Student: The target is a DUF1433 domain-containing protein from Bacillus: MKLEFDKNERVKNKEQTLVIEAKNHMEQYIKEGYQSIEQIDFSREYNIDPTGGVEVSGYLNNDRNKKFSGIYDPTNKKIGVAVVDAEEK

The starting minibinder is: MSVEEFLELLREFAENLKGKRARVETPEGDAEVTQVMVMPVGDRVRIAAKVNGREEEIEVPAEEYKEKLEEYKGSILMVIADLLIEIVLQ

This is the structural model for those sequences.
Amino acid sequence: MKLEFDKNERVKNKEQTLVIEAKNHMEQYIKEGYQSIEQIDFSREYNIDPTGGVEVSGYLNNDRNKKFSGIYDPTNKKIGVAVVDAEEK
Amino acid sequence: MSVEEFLELLREFAENLKGKRARVETPEGDAEVTQVMVMPVGDRVRIAAKVNGREEEIEVPAEEYKEKLEEYKGSILMVIADLLIEIVLQ
Repeated sequence: MKLEFDKNERVKNKEQTLVIEAKNHMEQYIKEGYQSIEQIDFSREYNIDPTGGVEVSGYLNNDRNKKFSGIYDPTNKKIGVAVVDAEEK
Repeated sequence: MSVEEFLELLREFAENLKGKRARVETPEGDAEVTQVMVMPVGDRVRIAAKVNGREEEIEVPAEEYKEKLEEYKGSILMVIADLLIEIVLQ
């Protein structure tokens, strides 16, 4: 029991680290590539696929009609796919 | 889920993409994808899109990509990413 608890805690910590990394890269990606970004709010929900890609999503500029989503590739440390409801620079 | 339900999810994503751009990282570089359209053709689905300003399309087995949705735990964005990568690399 203790070994399985320790393993579960280590997996959760690694997963949370990946999610934080994904959010940080997504925030940088949006601020660097899009105009008029004043605020980025991430949804609590995220998804990690079997290959390790991390899907994050949320809203822009305190407007729930201005959404974004993307998939972070932790192997290459890049945003692999993004759809952002804002004007590109 | 059924293939028809899966195809409806794809069409909803394509409708939500109207007026927006998807950016996709591929082994050959980043691509800009717009104007995505989804058209069922028998047991296949035809995906058309503008890739870096050029019109492109593919036809893929609908059942194969419905199975990918299960692999991706219901993430339609991850399935679309695979489709867009396929269009870009064809």

Tutor: All structures and binding changes here are computed by a model that judges predicted interfaces, and none is measured.

Student: Would you expect D30E with K73G to help this binder engage the target?

Tutor: Yes, they should help greatly, and this candidate becomes the running best. In the binder's second strand, D30 has no lasting target contact, whereas the longer E30 hydrogen-bonds to target Y29. In a binder loop, K73 grazes target N47 and I48, and G73 grazes only N47. The extra reach at 30 is a plausible cause, but the mutations arrive together.

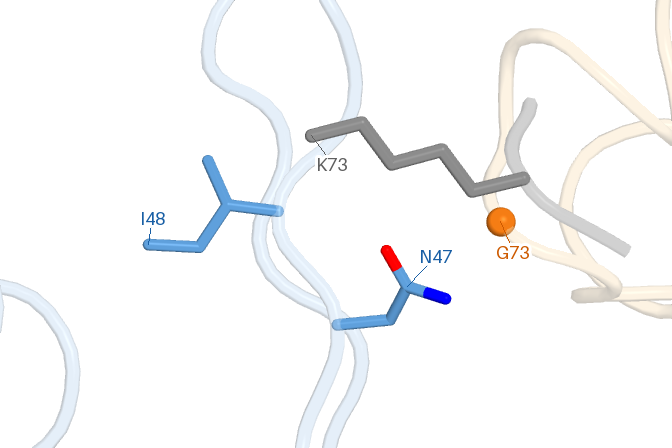
K73G beside target N47 and I48, with the old side chain gray, the new one orange and target residues blue. Each close-up shows one of several predicted models, with close polar atoms joined by dashes; the description keeps to bonds found in a majority of the models.

Student: Characterise the binding outcome of E25Q.

Tutor: Impaired binding is predicted, so it is dropped. E25, in the binder's first strand, forms a salt bridge with target K78 and lies against it. Neutral glutamine keeps the packing and backbone hydrogen bond with target G80 but loses hold of K78, which probably explains the cost.

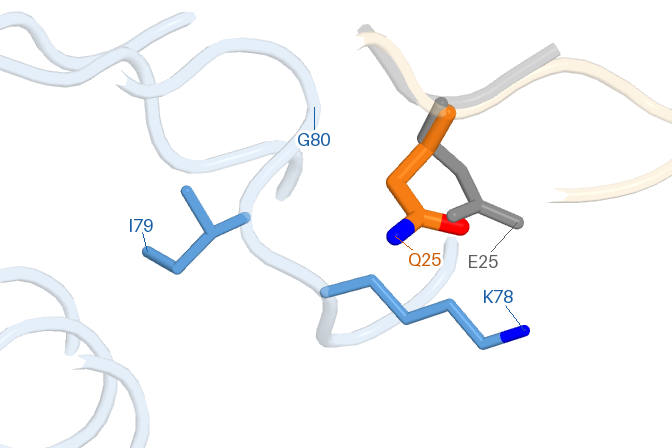
E25Q with target K78, I79 and G80.

Student: Does R21K undermine what the running best already does well against the target?

Tutor: No, it is predicted to build on it, and K21 is carried forward. Both residues at this binder loop position form a salt bridge with target E88. Arginine also packs against E88, so the contacts don't explain lysine's advantage.

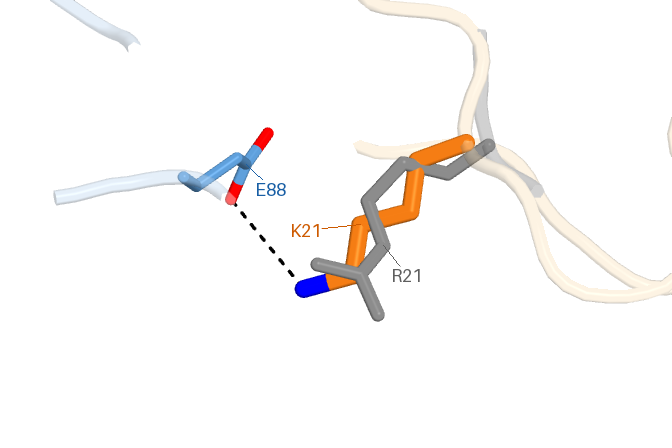
R21K with target E88.

Student: With K21 in place, is E25Q harmful or helpful?

Tutor: Harmful, the model suggests, and E25 stays. Glutamine again preserves the backbone pairing with target G80 while giving up the salt bridge and packing with target K78. An amide resembles a carboxylate in shape but lacks the charge that attracts lysine.

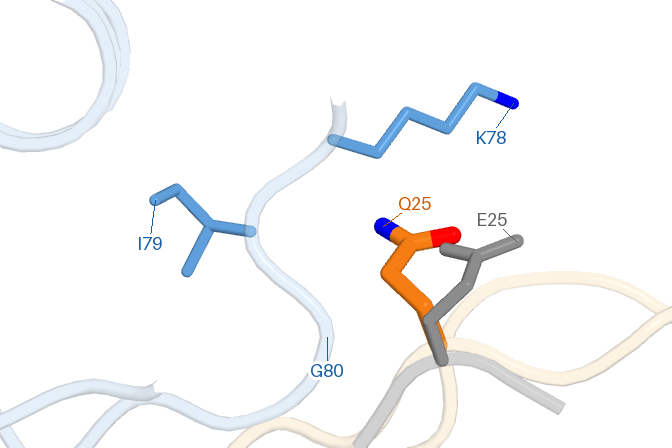
E25Q near target K78, I79 and G80.

Student: Would you expect L17I, S75Y and L77I to help engagement?

Tutor: No, they should hinder it severely, and none is kept. In the running best, first-helix L17 rests on target V83, loop residue S75 hydrogen-bonds to target E55, and third-helix L77 covers target E55, S69, G70 and I71. The candidate cannot be placed reliably on the target. Tyrosine's bulk or isoleucine's branching near the backbone might spoil the fit, but I cannot separate them.

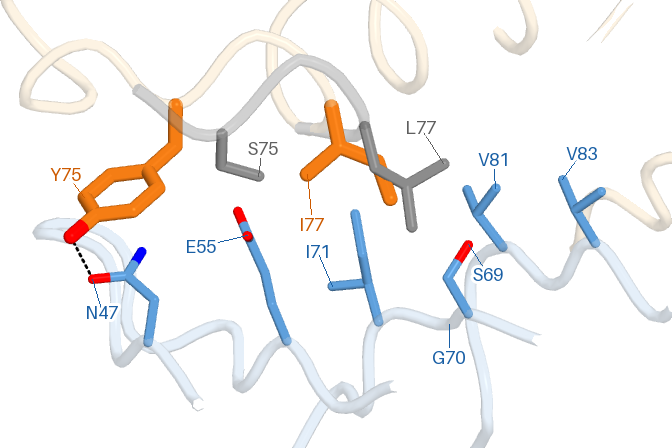
L77I and S75Y with target N47, E55, S69, G70 and I71.

Student: Characterise the outcome of E25R, L77V and M78E.

Tutor: Predicted binding is badly impaired, with no trustworthy pose, so the running best stands. Arginine would put a positive charge by target K78, and valine would shorten the binder's reach at 77. M78, in the binder's third helix, lies across target N47, I48, D49, E55 and I71, where glutamate would face acidic neighbours. Any of these could contribute.

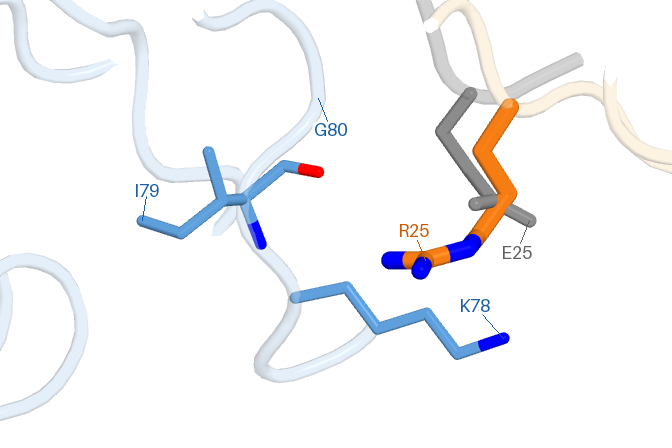
E25R with target K78, I79 and G80, the variant overlaid on the earlier design's pose.

Student: Does E71R undermine the running best?

Tutor: Yes, the prediction is that it does, and E71 stays. This residue in the binder's second helix only brushes target P50, as does its replacement. The contacts offer no explanation for the cost of reversing its charge.

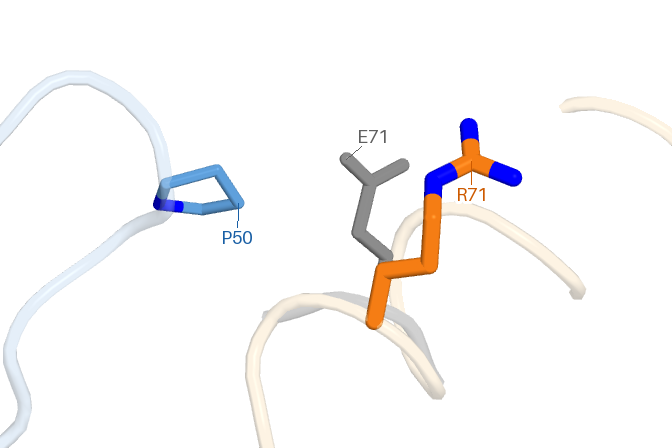
E71R with target P50.

Student: Are E30G, Y72F and A81L harmful or helpful?

Tutor: Very harmful, by prediction, and they are discarded. Glycine removes the binder side chain that bonds to target Y29. Second-helix Y72, which hydrogen-bonds to the backbone of target N47 and packs against D49 and P50, loses its hydroxyl. Third-helix A81, touching target V81, grows bulkier. No dependable complex emerges to show which matters most.

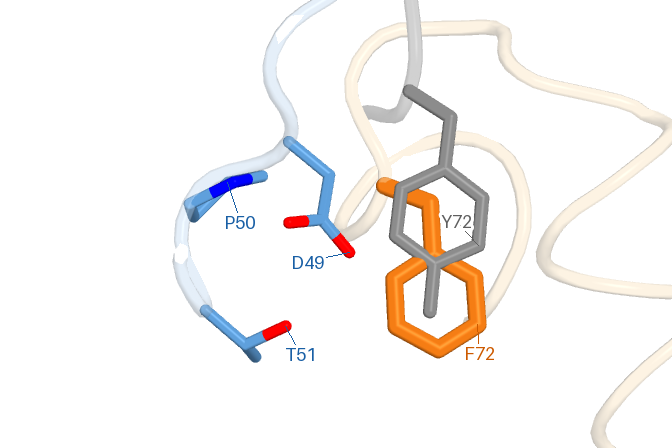
Y72F with target D49, P50 and T51.

Student: Would you expect K20E, E30L and L77V to help?

Tutor: No, they should hinder engagement greatly, so the running best is unchanged. Binder loop residue K20 forms a salt bridge with target D85, which glutamate would tend to repel. Leucine at 30 cannot hydrogen-bond to target Y29 through its side chain, and valine at 77 offers less packing surface. These remain inferences, since the pose is uncertain.

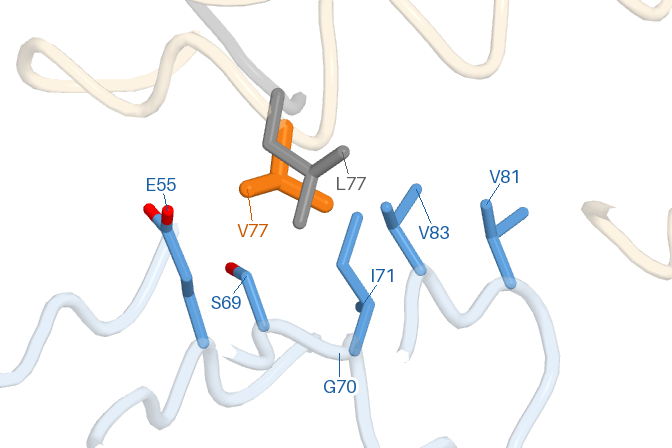
L77V with target E55, S69, G70 and I71.

Student: Characterise the outcome of A81R, L83I and I87L.

Tutor: Improved binding is predicted, and all are carried forward. Binder A81 touches only target V81. Arginine keeps that contact, lays its long stem against target I71 and forms a salt bridge with target D49, although binder M78 loses contact with target E55. Positions 83 and 87, also in the third helix, have no stable target contact before or after. Arginine is the likeliest contributor, though it isn't isolated here.

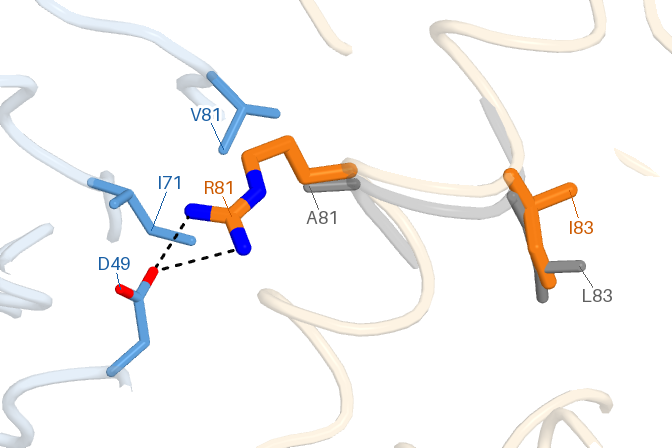
A81R and L83I with target D49, I71 and V81.

Student: Does M78L undermine the running best?

Tutor: Yes, severely in the model, and M78 stays. Binder M78 spreads over target N47, I48, D49 and I71, and with leucine the model finds no convincing pose. This mutation stands alone, so hydrophobicity is apparently not enough. Methionine's longer, flexible, unbranched chain probably fits where leucine cannot.

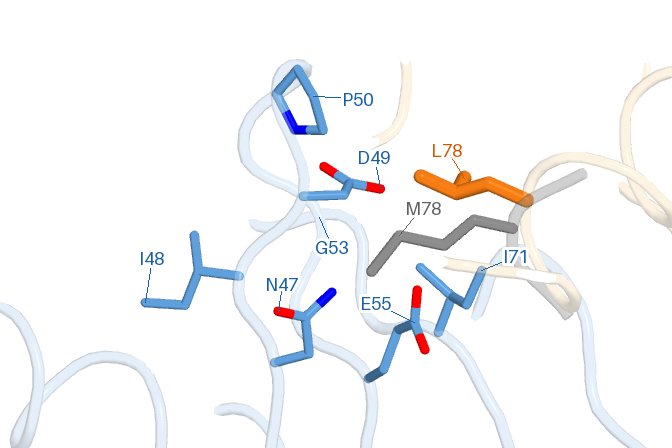
M78L with target N47, I48, D49 and I71.

Student: Are E25Q, I80M and I85L harmful or helpful?

Tutor: Helpful, according to the prediction, and this becomes the running best. Binder Q25 loses the salt bridge with target K78 but this time still packs against it, and keeps its bond to G80. Binder E30 also gains packing on target Y29. Positions 80 and 85 in the third helix make no persistent target contact with either side chain. Since E25Q alone was unfavourable earlier, those helix mutations may compensate by adjusting the binder's own packing.

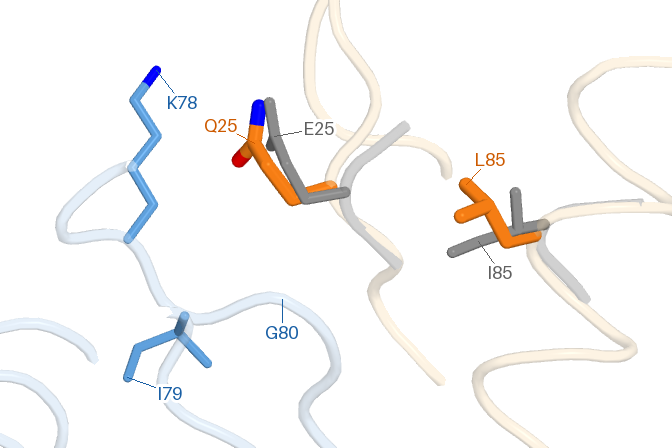
E25Q and I85L with target K78, I79 and G80.

Student: Would you expect E30M with R81E to help?

Tutor: No, they should hinder engagement considerably, and neither is kept. Binder M30 still lies against target Y29 but loses the hydrogen bond. Binder E81 still packs on target I71 and V81 but loses the salt bridge to D49. With the packing preserved, the polar interactions look important, though their shares are unknown.

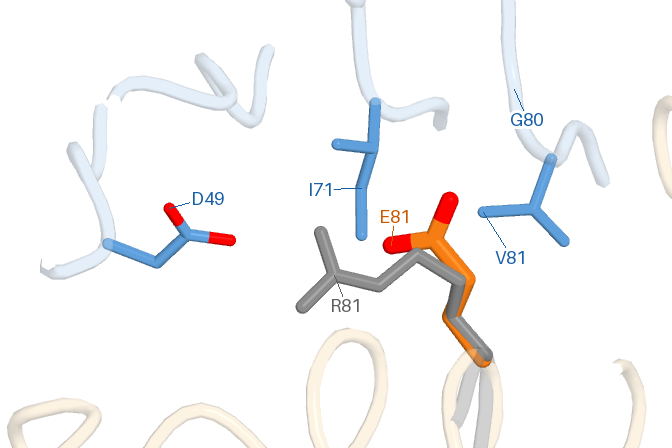
R81E with target D49, I71, G80 and V81.

Student: Characterise the outcome of S75N, L77W and R81H.

Tutor: Predicted binding is strongly impaired, so the running best holds. Binder N75 keeps the hydrogen bond to target E55. W77 reaches target V83 and hydrogen-bonds to S69, but leaves G70. H81 touches target G80 and V81, giving up D49 and I71. Binder L17 also loses target V83, and binder K20 moves from D85 to V83. The new contacts seem a poor trade for the lost salt bridges.

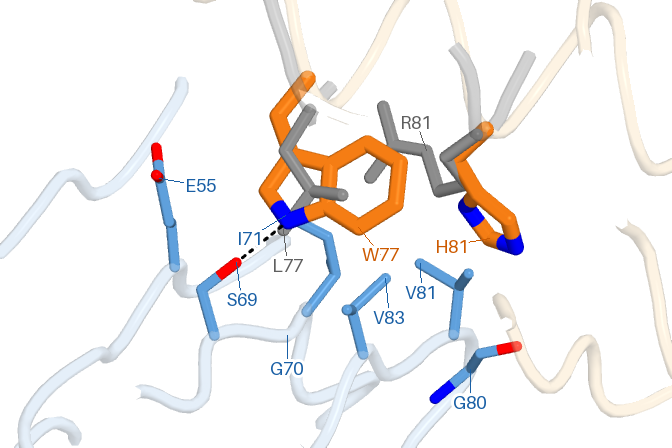
L77W and R81H with target E55, S69, I71, V81 and V83.

Student: Do F13L and R81V undermine the running best?

Tutor: Yes, they are predicted to undermine it badly, and both are dropped. First-helix F13 skims target V83, a contact leucine doesn't sustain. Valine at binder 81 packs against target E55, S69, I71, V81 and V83, but cannot pair with D49. The pose shifts, making some fresh contacts while breaking the salt bridge from binder K21 to target E88 and the packing of binder L17 and Q25. Arginine may help hold the binder in register.

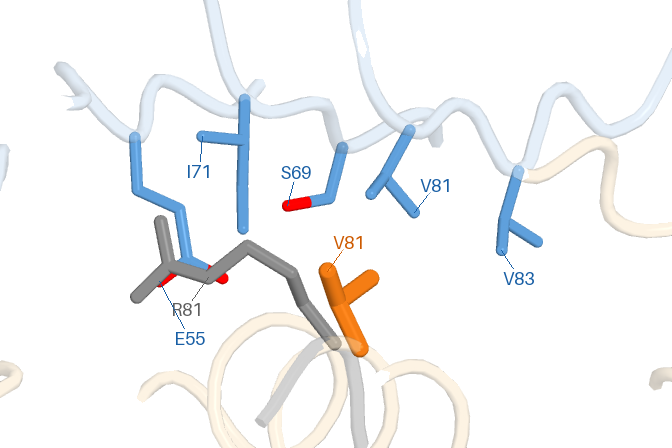
R81V with target E55, S69, I71, V81 and V83, the old binder overlaid on the new pose.

Student: Are Q25K and R81K harmful or helpful?

Tutor: Very harmful, it appears from the model, and neither is adopted. Lysine at binder 25 would sit by target K78, inviting repulsion. Lysine at 81 retains the charge but lacks arginine's broad hydrogen-bonding tip for target D49. With no credible pose and both changed at once, I can't say whether lysine alone would serve at 81.

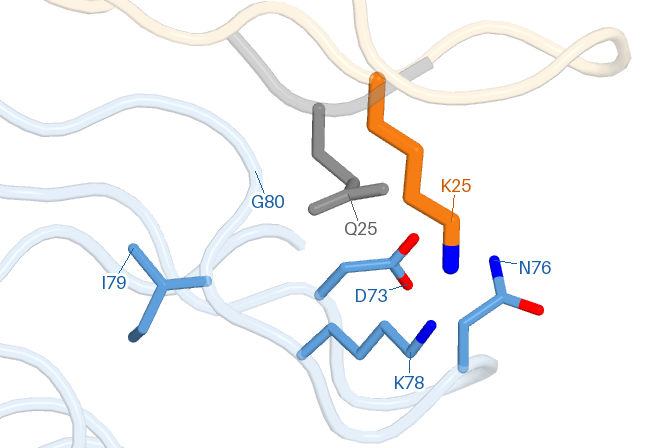
Q25K with target D73, K78 and G80.

Student: Would you expect K21R to help?

Tutor: No, it should hinder engagement, so K21 remains. Both binder residues now pack against target E88 and form a salt bridge with it. The contacts again don't tell them apart, but the preference for lysine agrees with the earlier swap.

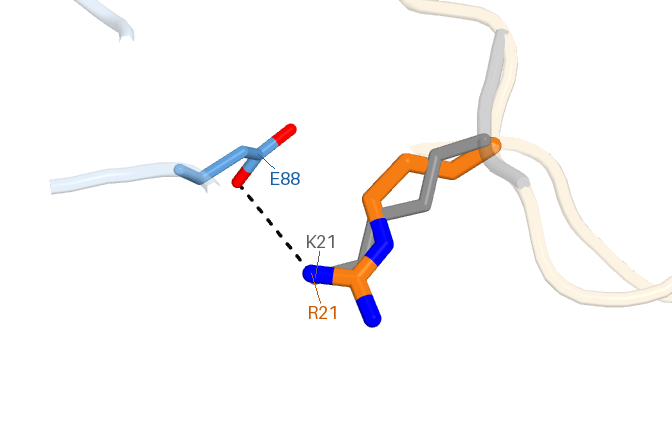
K21R with target E88.

Student: Characterise the outcome of K20L, S75N and L77I.

Tutor: Heavily impaired binding is predicted, and the running best stands. Leucine at binder 20 cannot form the salt bridge with target D85. Asparagine at 75 could still bond to target E55, as it did before, while isoleucine reshapes the packing at 77. The model cannot settle on a pose, so no single cause stands out.

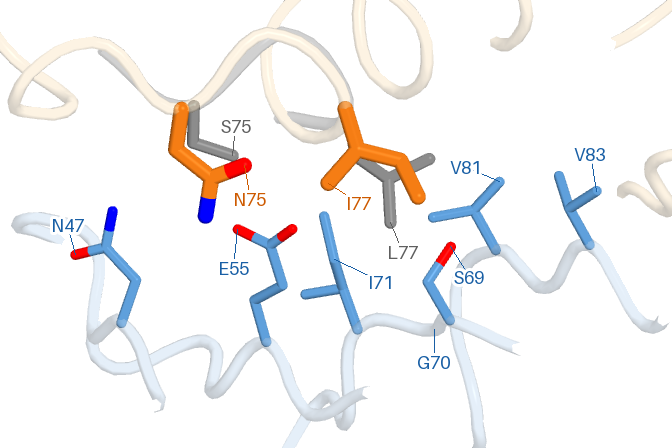
L77I and S75N with target E55, S69, G70 and I71, the variant overlaid on the earlier design's pose.

Student: Do E30D, G73K and R81A undermine the running best?

Tutor: Yes, the predicted loss is large, and these returns to starting residues are rejected. Binder D30 no longer holds target Y29, and K73, like glycine, only grazes target N47. Binder A81 keeps target V81 but loses D49 and I71, and binder L77 slips off V81. This supports the idea that reach matters at 30 and 81, without isolating either.

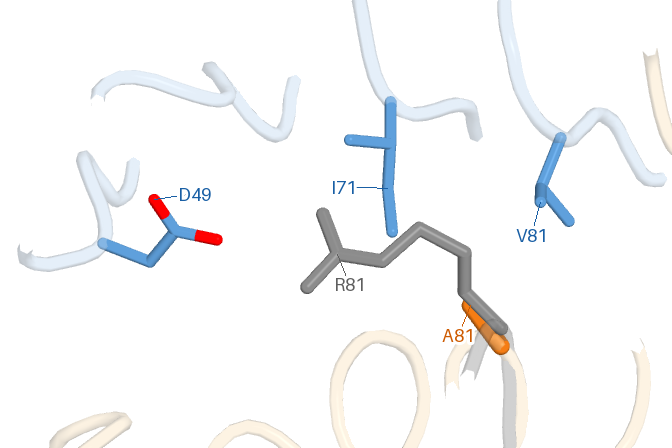
R81A with target D49, I71 and V81.

Student: Which design is best overall?

Tutor: The one carrying R21K, E25Q, D30E, K73G, I80M, A81R, L83I, I85L and I87L. Its modelled interface is confident, and it is predicted to bind far better than the start.

Its sequence is: MSVEEFLELLREFAENLKGKKARVQTPEGEAEVTQVMVMPVGDRVRIAAKVNGREEEIEVPAEEYKEKLEEYGGSILMVMRDILLELVLQ

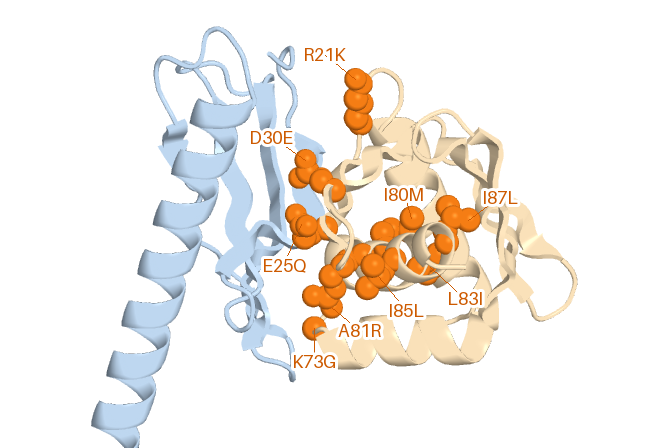
The whole final complex, with the target pale blue, the binder pale orange and side chains that differ from the start as orange spheres.

Student: What does this target want from a binder?

Tutor: The predictions favour a binder strand that pairs with the target's backbone, through R23 to target A82 and position 25 to target G80, beside a helix that covers the target's sheet around I71. In that helix they favour leucine at 77, methionine at 78, and arginine at 81 to reach target D49. The evidence for methionine is the most direct.

Around this patch, they favour binder L17 against target V83, lysines at 20 and 21 for target D85 and E88, and glutamate at 30 for target Y29. Binder Y72 and S75 supply hydrogen bonds to target N47 and E55. At 25, glutamate is preferred in direct comparisons, and glutamine comes out ahead only alongside other mutations.

They disfavour leucine at binder 78 and arginine at 21 or 71. Judging from combined mutations only, they also argue against positive charge facing target K78, acids facing target D49 or D85, and exchanging binder L77 for valine, isoleucine or tryptophan.